# Mutating an antibody against a putative bacterial restriction endonuclease

Our target was a putative restriction endonuclease from bacteria, possibly a single domain of the full protein. Its site combined largely hydrophobic strands with neighbouring helices and loops carrying many charged side chains.

Here is the target sequence: MCVVCDPEKLDDAGCLGAPDLVVEILSPGDNKRELKNKYEVYEESGIKEYWVIHPSEQTLLIYTLVGGRYQSSRLFVSGDVVESSCIAGFKLNLEDIFEG

And here is the starting binder, an antibody Fv: VH: QVQLVQSGAEVKKPGASVKVSCKASGYTFGLYGTHWVRQAPGQGLEWMGTIAIGFDIINYAQKFQGRVSMTRDTSTSTVYMELSSLRYEDTAVYYCARGPLMLIFGALPNLFFRLEYWGQGTLVTVSS VL: QSVLTQPASVSGSPGQSITISCTGTSSDIGRYNYVSWYQQHPGKAPKLMIYEVSKRPSGVSSRFSGSKSGNTASLTISGLQAEDEADYYCFSTAGGNTGVFGGGTKLTVL

Computed backbone of the complex, before any changes:
């Protein structure tokens, strides 16, 4: 059973368990402060992986929780196939995402 | 210049099927969800389902389970909605819409979305 | 499929403020901050006015604002104008995988 909470309320009372993975596609005009706040909230909440897709740059960056802190991946681009380490069977072919 | 251009109006008999297309342009097709919403004459909006194209996730409203099929063709950036076993009450304008997605995985995946850009609508009339 | 509850109609005079309610449950409106509001003029496709409870898309007038308390979301239109006369729908993700619209509210500007 999975009960999914509003990501902006992950550290509020009433949310059942932290998610294992959040995938977020950035919108044009997202600012650095808002993105930093999400990163910090997700890290503190214990979300195991946070995937950030930047549409205009056509990149994917993966943060993986290691010892309570996020470790960032390299930038992934079209031509890469990326798999989650915590959600079995979840993968993205970035060519399908960015070119297709 | 995000655009969603839908196929033209259709007239169908009860029991037939209809397949409405939604051609996307001006954005990265695989990054966004495409959603189908219908509106019967004089009635409100009704969500039918969502396809999260690059993530290969498809969710249908329970009311349409077994009668609706949503597919995509990435080479033409086109989404299709097919509704089978048509009834008179399926007469409606059918809209496609695009919106950003947020995917949150715990024990099961959950998809959060909004309907940011809309196609022009396709009138499907079911009559004898 | 569930329907979020909206008043069938509301009315106001030019320059007034009006509020349209959208009542759901603790499983949708009360649990998630993914409420959006749509304006629809006759014969046209809906237009997104508010998303994530209170955020405005680029190009939407600041006269439109959104809020939520408990299981009820609200759309407020200040400085009412003739062009605001339309149907308004709330929308929420239910359980995060499905979507549900409210029944719609006809706004008349007198």
């Amino acid at each position: 059973m999975c009960v999914v909470c509003d990501p902006e309320k992950l550290d509020d009372a009433g949310c059942l368990g932290a998610p294992d993975l959040v995938v977020e596609i950035l919108s044009p005009g997202d600012n650095k402060r808002e993105l930093k706040n999400k990163y910090e909230v997700y890290e503190e909440s214990g979300i195991k992986e946070y995937w950030v897709i930047h549409p205009s740059e056509q990149t994917l960056l993966i943060y993986t929780l290691v010892g309570g802190r996020y470790q960032s991946s390299r930038l992934f681009v079209s031509g890469d196939v990326v798999e989650s380490s915590c959600i079995a069977g979840f993968k993205l072919n970035l060519e399908d995402i960015f070119e297709g | 210049q995000v655009q969603l251009v839908q196929s033209g109006a259709e007239v169908k008999k009860p029991g037939a099927s209809v397949k409405v297309s939604c051609k996307a342009s001006g954005y990265t097709f695989g990054l966004y969800g495409t959603h189908w919403v219908r509106q019967a004459p004089g009635q409100g909006l009704e969500w039918m389902g969502t396809i999260a194209i690059g993530f290969d996730i498809i969710n249908y409203a329970q009311k349409f389970q077994g009668r609706v099929s949503m597919t995509r063709d990435t080479s033409t950036s086109t989404v299709y909605m097919e509704l089978s076993s048509l009834r008179y009450e399926d007469t409606a304008v059918y809209y496609c819409a695009r919106g950003p997605l947020m995917l949150i995985f715990g024990a099961l995946p959950n998809l959060f979305f909004r309907l940011e850009y809309w196609g022009q609508g396709t009138l499907v009339t079911v009559s004898s | 499929q569930s329907v979020l509850t909206q008043p069938a109609s509301v009315s106001g005079s030019p320059g007034q403020s009006i509020t349209i309610s959208c009542t759901g449950t603790s499983s949708d409106i009360g649990r998630y901050n993914y409420v959006s509001w749509y304006q629809q003029h006759p014969g046209k496709a809906p237009k997104l006015m508010i998303y994530e409870v209170s955020k405005r898309p680029s190009g939407v007038s600041s006269r439109f604002s959104g809020s939520k308390s408990g299981n009820t979301a609200s759309l407020t239109i200040s400085g009412l104008q003739a062009e605001d006369e339309a149907d308004y729908y709330c929308f929420s993700t239910a359980g995060g995988n499905t979507g549900v619209f409210g029944g719609g509210t006809k706004l008349t500007v007198l």

Residues are numbered sequentially along each chain. Every structure, and every rise or fall in affinity, was estimated by computation rather than measured.

At the start, heavy-chain L103 and F105 in CDR-H3 formed backbone hydrogen bonds with target D20, L21 and V23. Heavy-chain L31 and F55 covered nearby hydrophobic residues, while CDR-L1 lay along the target's N-terminal stretch.

## Heavy-chain M102Y and L108Q

Let's begin with heavy-chain M102Y and L108Q, which together gave much lower predicted affinity than the starting design. M102 had rested against target P7 and E24, while L108 had no lasting contact. The mutant could not be placed reliably on the target. A rigid ring may have fitted poorly where flexible methionine had been, but either mutation could have been responsible.

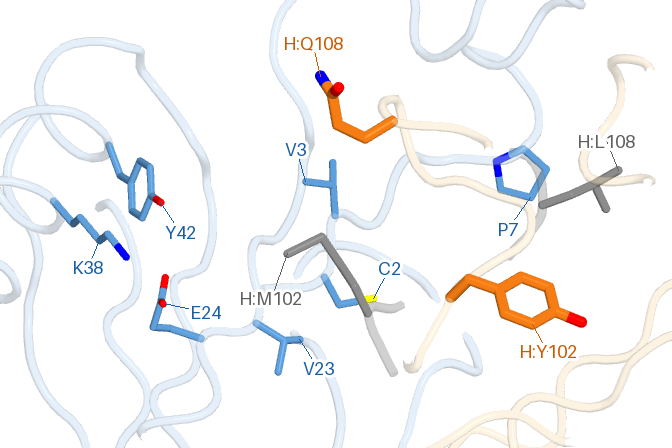
Heavy-chain M102Y and L108Q near target P7, E24 and Y42, with old side chains gray, new ones orange and target residues blue. Here and below, any dashes link polar atoms that lie close in one sampled model; only those that persist from model to model count as bonds in the text.

## Heavy-chain N110L

Heavy-chain N110L, in CDR-H3, was predicted to be deleterious. The asparagine had no consistent partner on the target, and the mutant's binding mode was uncertain, so contacts did not explain the loss.

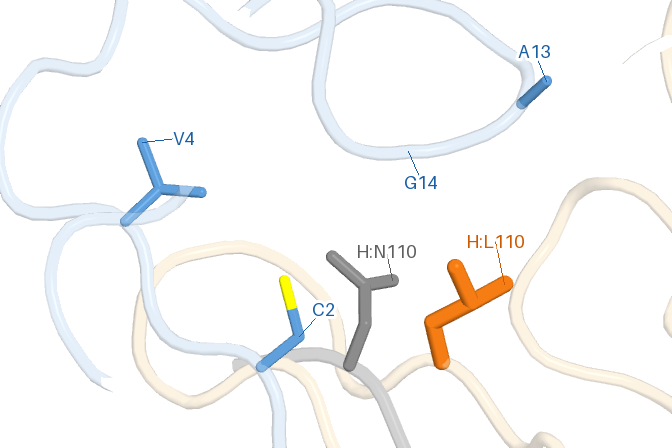
Heavy-chain N110L with target C2, V4, A13 and G14.

## Heavy-chain G54V and light-chain Y34L

Pairing heavy-chain G54V with light-chain Y34L lowered predicted affinity sharply. The glycine, in CDR-H2, had grazed target L92 and I97, and the tyrosine, in CDR-L1, had leaned on target D6 and P7. No convincing complex emerged. Valine might have strained its loop, or leucine might have missed the ring's contacts; we cannot separate the two.

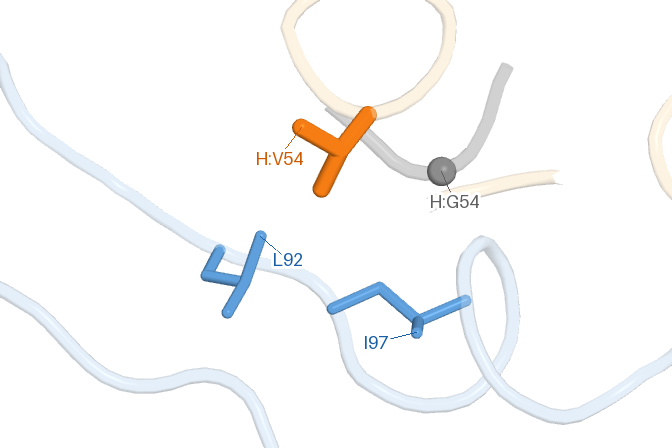
Heavy-chain G54V beside target L92 and I97.

## Heavy-chain F55V

With heavy-chain F55V, predicted affinity was far lower. This CDR-H2 phenylalanine had nestled against target V23, I25 and L92, and the mutant had no dependable placement. Valine kept the hydrophobic character, but was probably too short to span that patch.

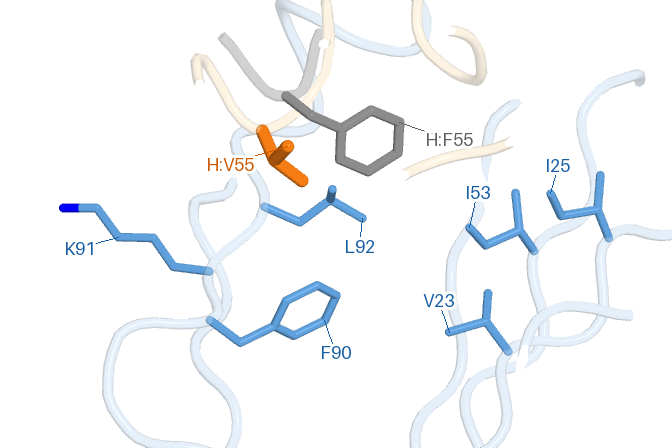
Heavy-chain F55V among target V23, I25, I53 and L92.

## Heavy-chain F55L

What about leucine? Heavy-chain F55L was predicted to be strongly deleterious too. Although leucine reaches further than valine, the complex was again poorly defined. That suggested the patch around target V23, I25 and L92 needed the size or flat face of a ring.

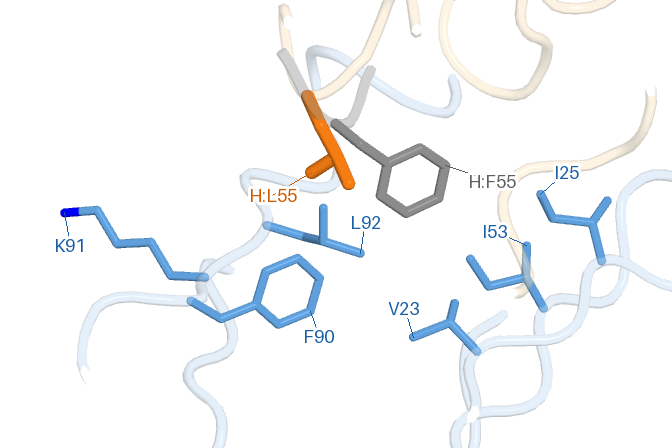
Heavy-chain F55L, laid onto the earlier design's pose, with target V23, I25 and L92.

## Heavy-chain F29I and M102R

The mutant carrying heavy-chain F29I and M102R had much lower predicted affinity. F29, in CDR-H1, had touched target G100, and M102 had met target P7 and E24. You might expect arginine to pair with that glutamate, but there was no trustworthy model to show it, and neither mutation could be blamed alone.

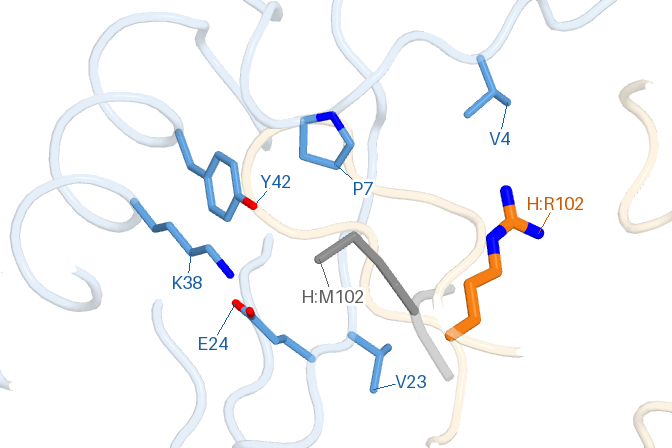
Heavy-chain M102R, overlaid on the earlier pose, near target P7, E24 and K38.

## Heavy-chain L103K

Heavy-chain L103K sent predicted affinity far lower. The leucine had both lain against target V23 and hydrogen-bonded to it, backbone to backbone. Lysine could in principle keep that bond, yet the mutant found no settled position. The likely problem was a charge pressed against a hydrophobic strand.

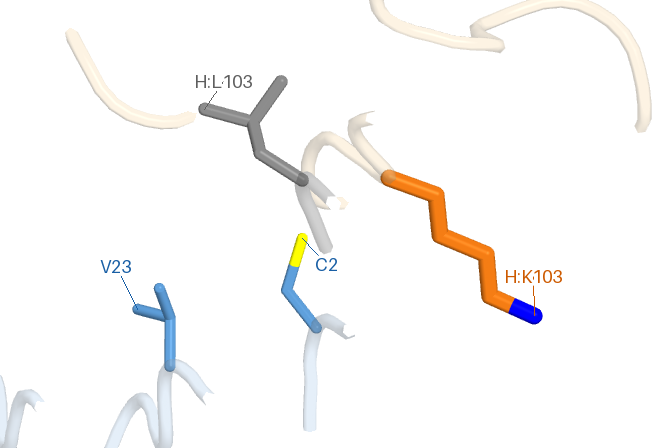
Heavy-chain L103K with target C2 and V23.

## Heavy-chain Y32R

In CDR-H1, heavy-chain Y32R was predicted to be highly deleterious. The tyrosine had only brushed target P55, and the arginine's contacts could not be assigned. So light a contact hardly explained the loss; perhaps the ring had helped support the antibody's own loops.

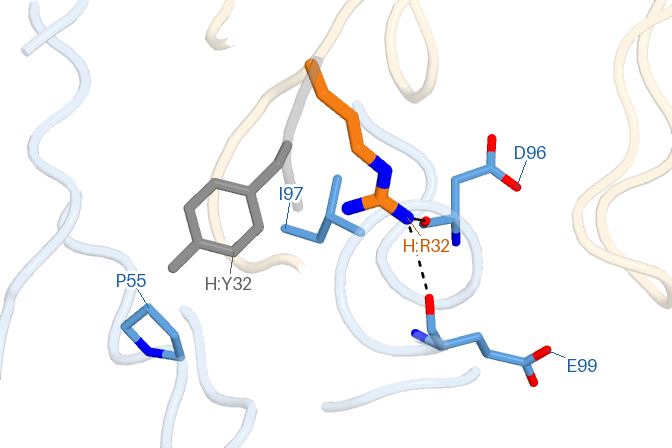
Heavy-chain Y32R near target P55, D96, I97 and E99.

## Light-chain R31Y

Light-chain R31Y gave higher predicted affinity and became the best design so far. In CDR-L1, the arginine had contacted target V3, whereas the tyrosine lay against target V4. An uncharged ring plausibly suited this nonpolar stretch better.

Notice that other contacts moved too. Heavy-chain L31 gained a backbone hydrogen bond with target I97, and heavy-chain F55 reached target I53. Meanwhile, heavy-chain M102 lost its packing with target E24, as did light-chain Y34 with target D6. The following mutants all built on this change.

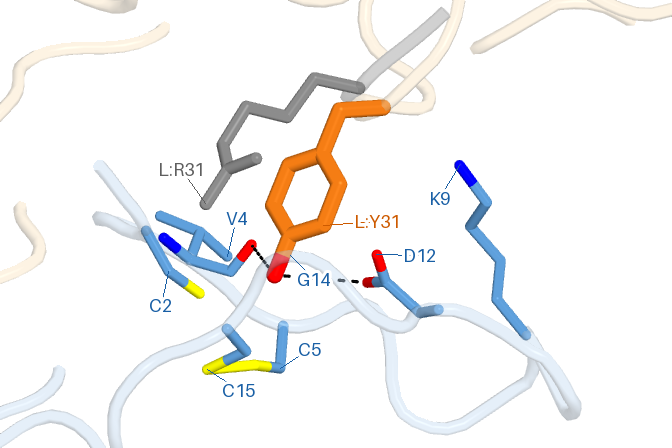
Light-chain R31Y with target C2, V4, C5 and K9.

## Heavy-chain F55L and L101V

On that background, heavy-chain F55L with L101V was predicted to be strongly deleterious. F55 had covered target I25, I53, L92 and I97, while L101, in CDR-H3, had skimmed I25. The mutant's orientation was unresolved. Given its earlier result, F55L may have been enough to cause the loss, leaving the effect of L101V unknown.

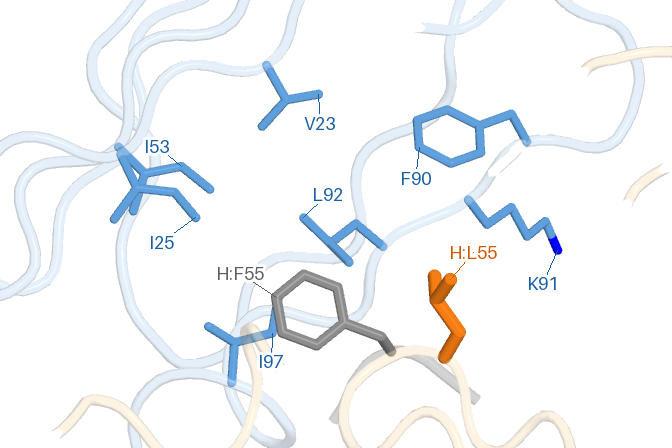
Heavy-chain F55L among target I25, I53, L92 and I97.

## Heavy-chain M102K

For heavy-chain M102K, predicted affinity was much lower. By now the methionine made only glancing contact with target V22, V23 and Y42, and lysine yielded no credible complex. Those largely nonpolar neighbours may have favored a flexible, uncharged side chain, which would also fit the double mutants containing tyrosine or arginine here.

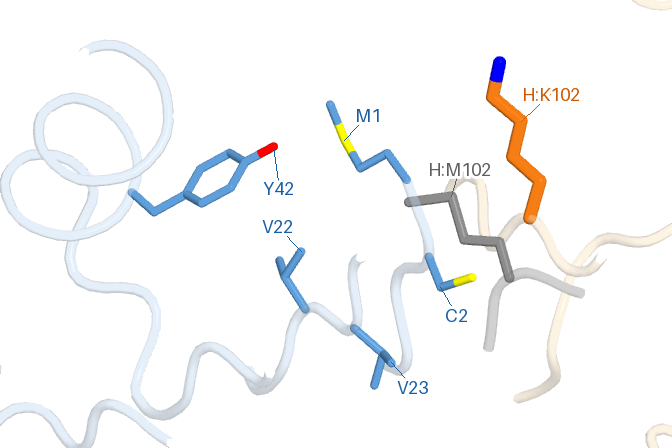
Heavy-chain M102K near target V22, V23 and Y42.

## Heavy-chain P100N

Heavy-chain P100N left predicted affinity far below that of the best design so far. This proline, near the start of CDR-H3, had no persistent target contact, and the mutant could not be positioned with confidence. Contacts offered no explanation, although removing proline may have loosened the loop.

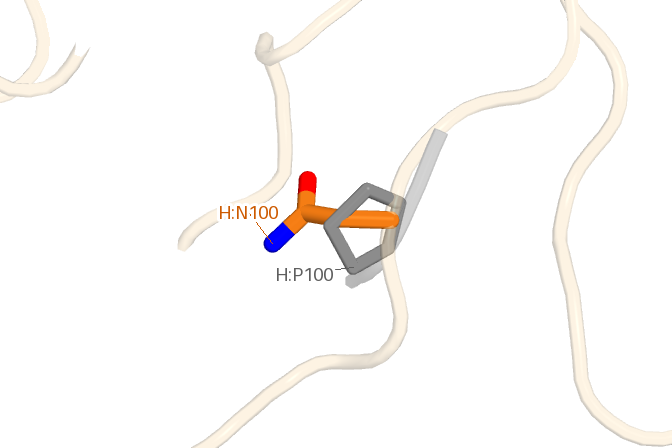
Heavy-chain P100N, superimposed on the earlier pose, with no target residue close enough to draw.

## Heavy-chain P100N and N110R

Combining heavy-chain P100N with N110R was predicted to be beneficial, and both were carried forward in the best design so far. Unlike proline, N100 sat against target I25 and hydrogen-bonded to its backbone and to target S27. Position 110 merely traded a faint contact with target V3 for one with D11. Elsewhere, heavy-chain L31 and Y32 gained packing with target I53 and I25 respectively, while light-chain N33 lost a hydrogen bond to target D6.

So a mutation that did badly alone belonged to a favorable pair. Arginine, near an acidic target loop, may have steered CDR-H3 so that the asparagine could reach its partners, but N110R was never tried alone.

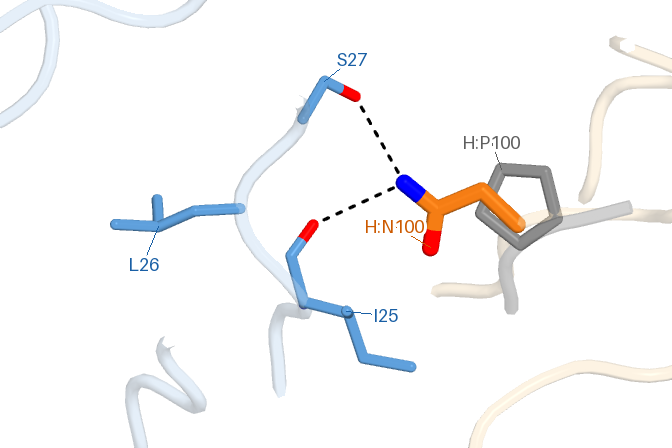
Heavy-chain P100N beside target I25, L26 and S27.

## Heavy-chain F55K and light-chain Y31F

Heavy-chain F55K together with light-chain Y31F produced much lower predicted affinity. F55 had still occupied the patch of target I25, I53, L92 and I97, whereas Y31 was now only just in reach of target A13. The mutant's placement was unreliable. Lysine in that hydrophobic patch was the likelier cause, given the other F55 mutants, though loss of the tyrosine hydroxyl was not isolated.

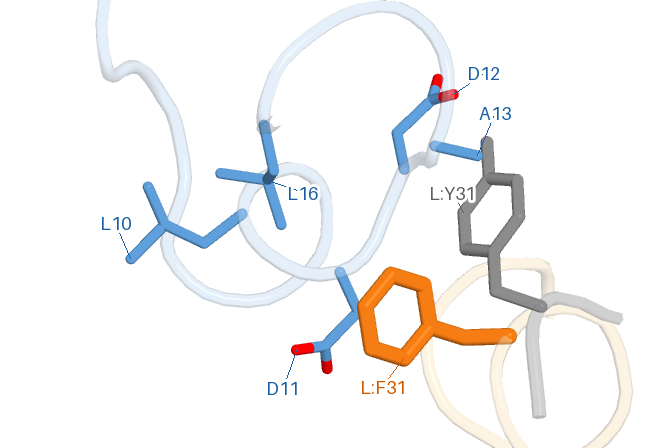
Light-chain Y31F, laid onto the earlier pose, near target L10, D11 and A13.

## Heavy-chain N100D

Heavy-chain N100D was predicted to be severely deleterious. Asparagine had hydrogen-bonded to the target's I25 backbone and to S27, but aspartate kept no stable contact. The antibody shifted, and heavy-chain L103 came away from target F90. The two side chains are nearly the same shape, so the loss probably reflected the missing hydrogen-bond donor or the added negative charge.

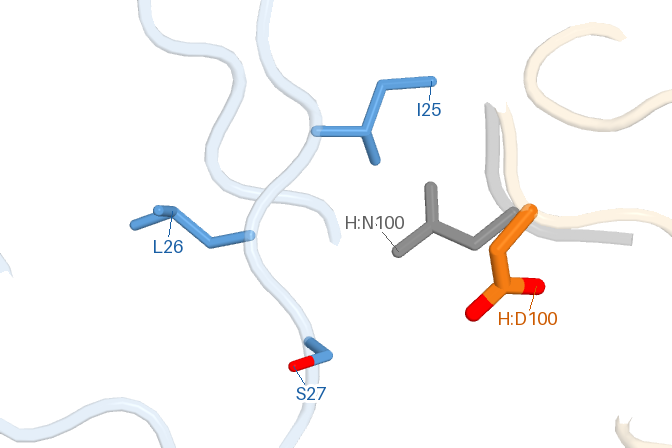
Heavy-chain N100D beside target I25, L26 and S27.

## Heavy-chain D56G

With heavy-chain D56G, predicted affinity was higher, making this mutant the best design so far. Neither residue at this CDR-H2 position engaged the target consistently, so direct contacts did not account for the gain. Glycine may have let the loop relax around neighbouring F55, or shedding a negative charge may have helped against an acidic target.

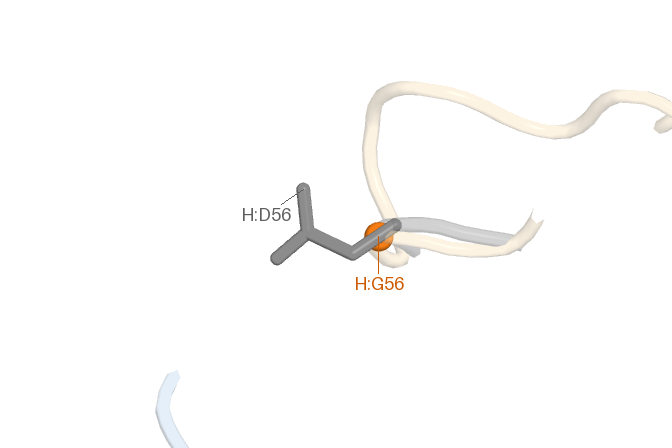
Heavy-chain D56G, with no target residue near enough to be shown.

## Heavy-chain T28L

Heavy-chain T28L lowered predicted affinity and was not kept. In CDR-H1, the threonine had rested on target F98, while leucine met target P55 and Q58 instead. The larger side chain apparently gained less from its new partners than it gave up.

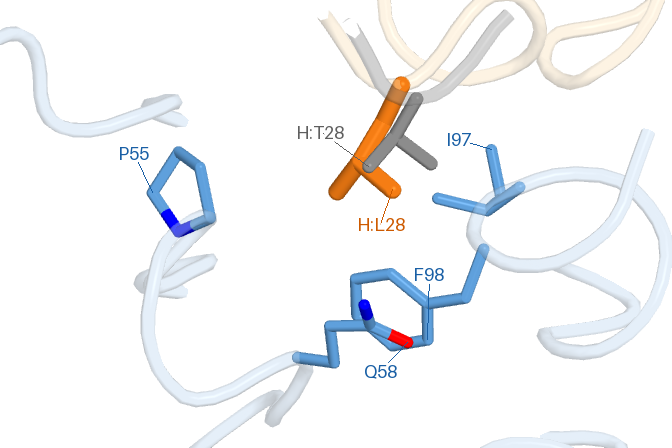
Heavy-chain T28L with target P55, Q58, I97 and F98.

## Light-chain R31Y with heavy-chain D56G, P100N and N110R

The overall best design carried light-chain R31Y and heavy-chain D56G, P100N and N110R. Its predicted affinity was far higher than that of the starting design, and its interface was modelled with confidence.

Here is its sequence: VH: QVQLVQSGAEVKKPGASVKVSCKASGYTFGLYGTHWVRQAPGQGLEWMGTIAIGFGIINYAQKFQGRVSMTRDTSTSTVYMELSSLRYEDTAVYYCARGNLMLIFGALPRLFFRLEYWGQGTLVTVSS VL: QSVLTQPASVSGSPGQSITISCTGTSSDIGYYNYVSWYQQHPGKAPKLMIYEVSKRPSGVSSRFSGSKSGNTASLTISGLQAEDEADYYCFSTAGGNTGVFGGGTKLTVL

In this complex, light-chain Y31 lay against target C5, D6, P7 and L10 and hydrogen-bonded to the D6 backbone, while heavy-chain R110 met target P7. Both had changed partners between models, so those details deserve caution. Light-chain E52 and K55 formed salt bridges with target K38 and E34 respectively, though each also sat near a like charge.

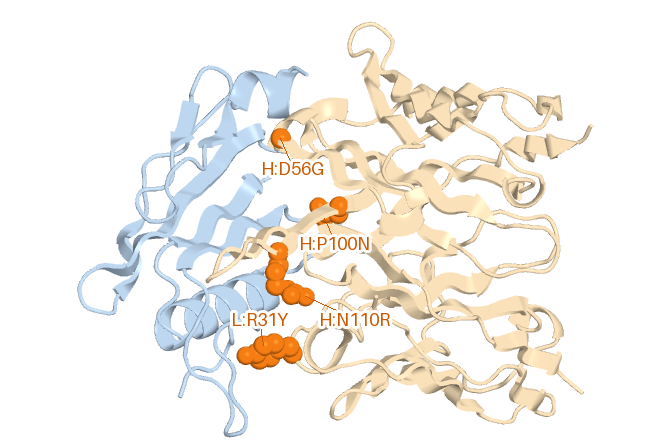
The whole final complex, with the target pale blue, the binder pale orange and side chains that differ from the start as orange spheres.

So what did this target want from a binder? The predictions favored a CDR-H3 that paired its backbone with the target strand from D20 to V23, with hydrophobic side chains at heavy-chain 103 to 105 and methionine at 102. They favored phenylalanine at heavy-chain 55, sharing the patch around target I25, I53 and I97 with heavy-chain L31. Around that core, they preferred tyrosine at light-chain 31, glycine at heavy-chain 56, threonine over leucine at heavy-chain 28, and a neutral amide at heavy-chain 100 when arginine accompanied it at 110.

What the predictions disfavored was shrinking heavy-chain F55, placing positive charge at heavy-chain 32, 102 or 103, and turning the amide at heavy-chain 100 into an acid.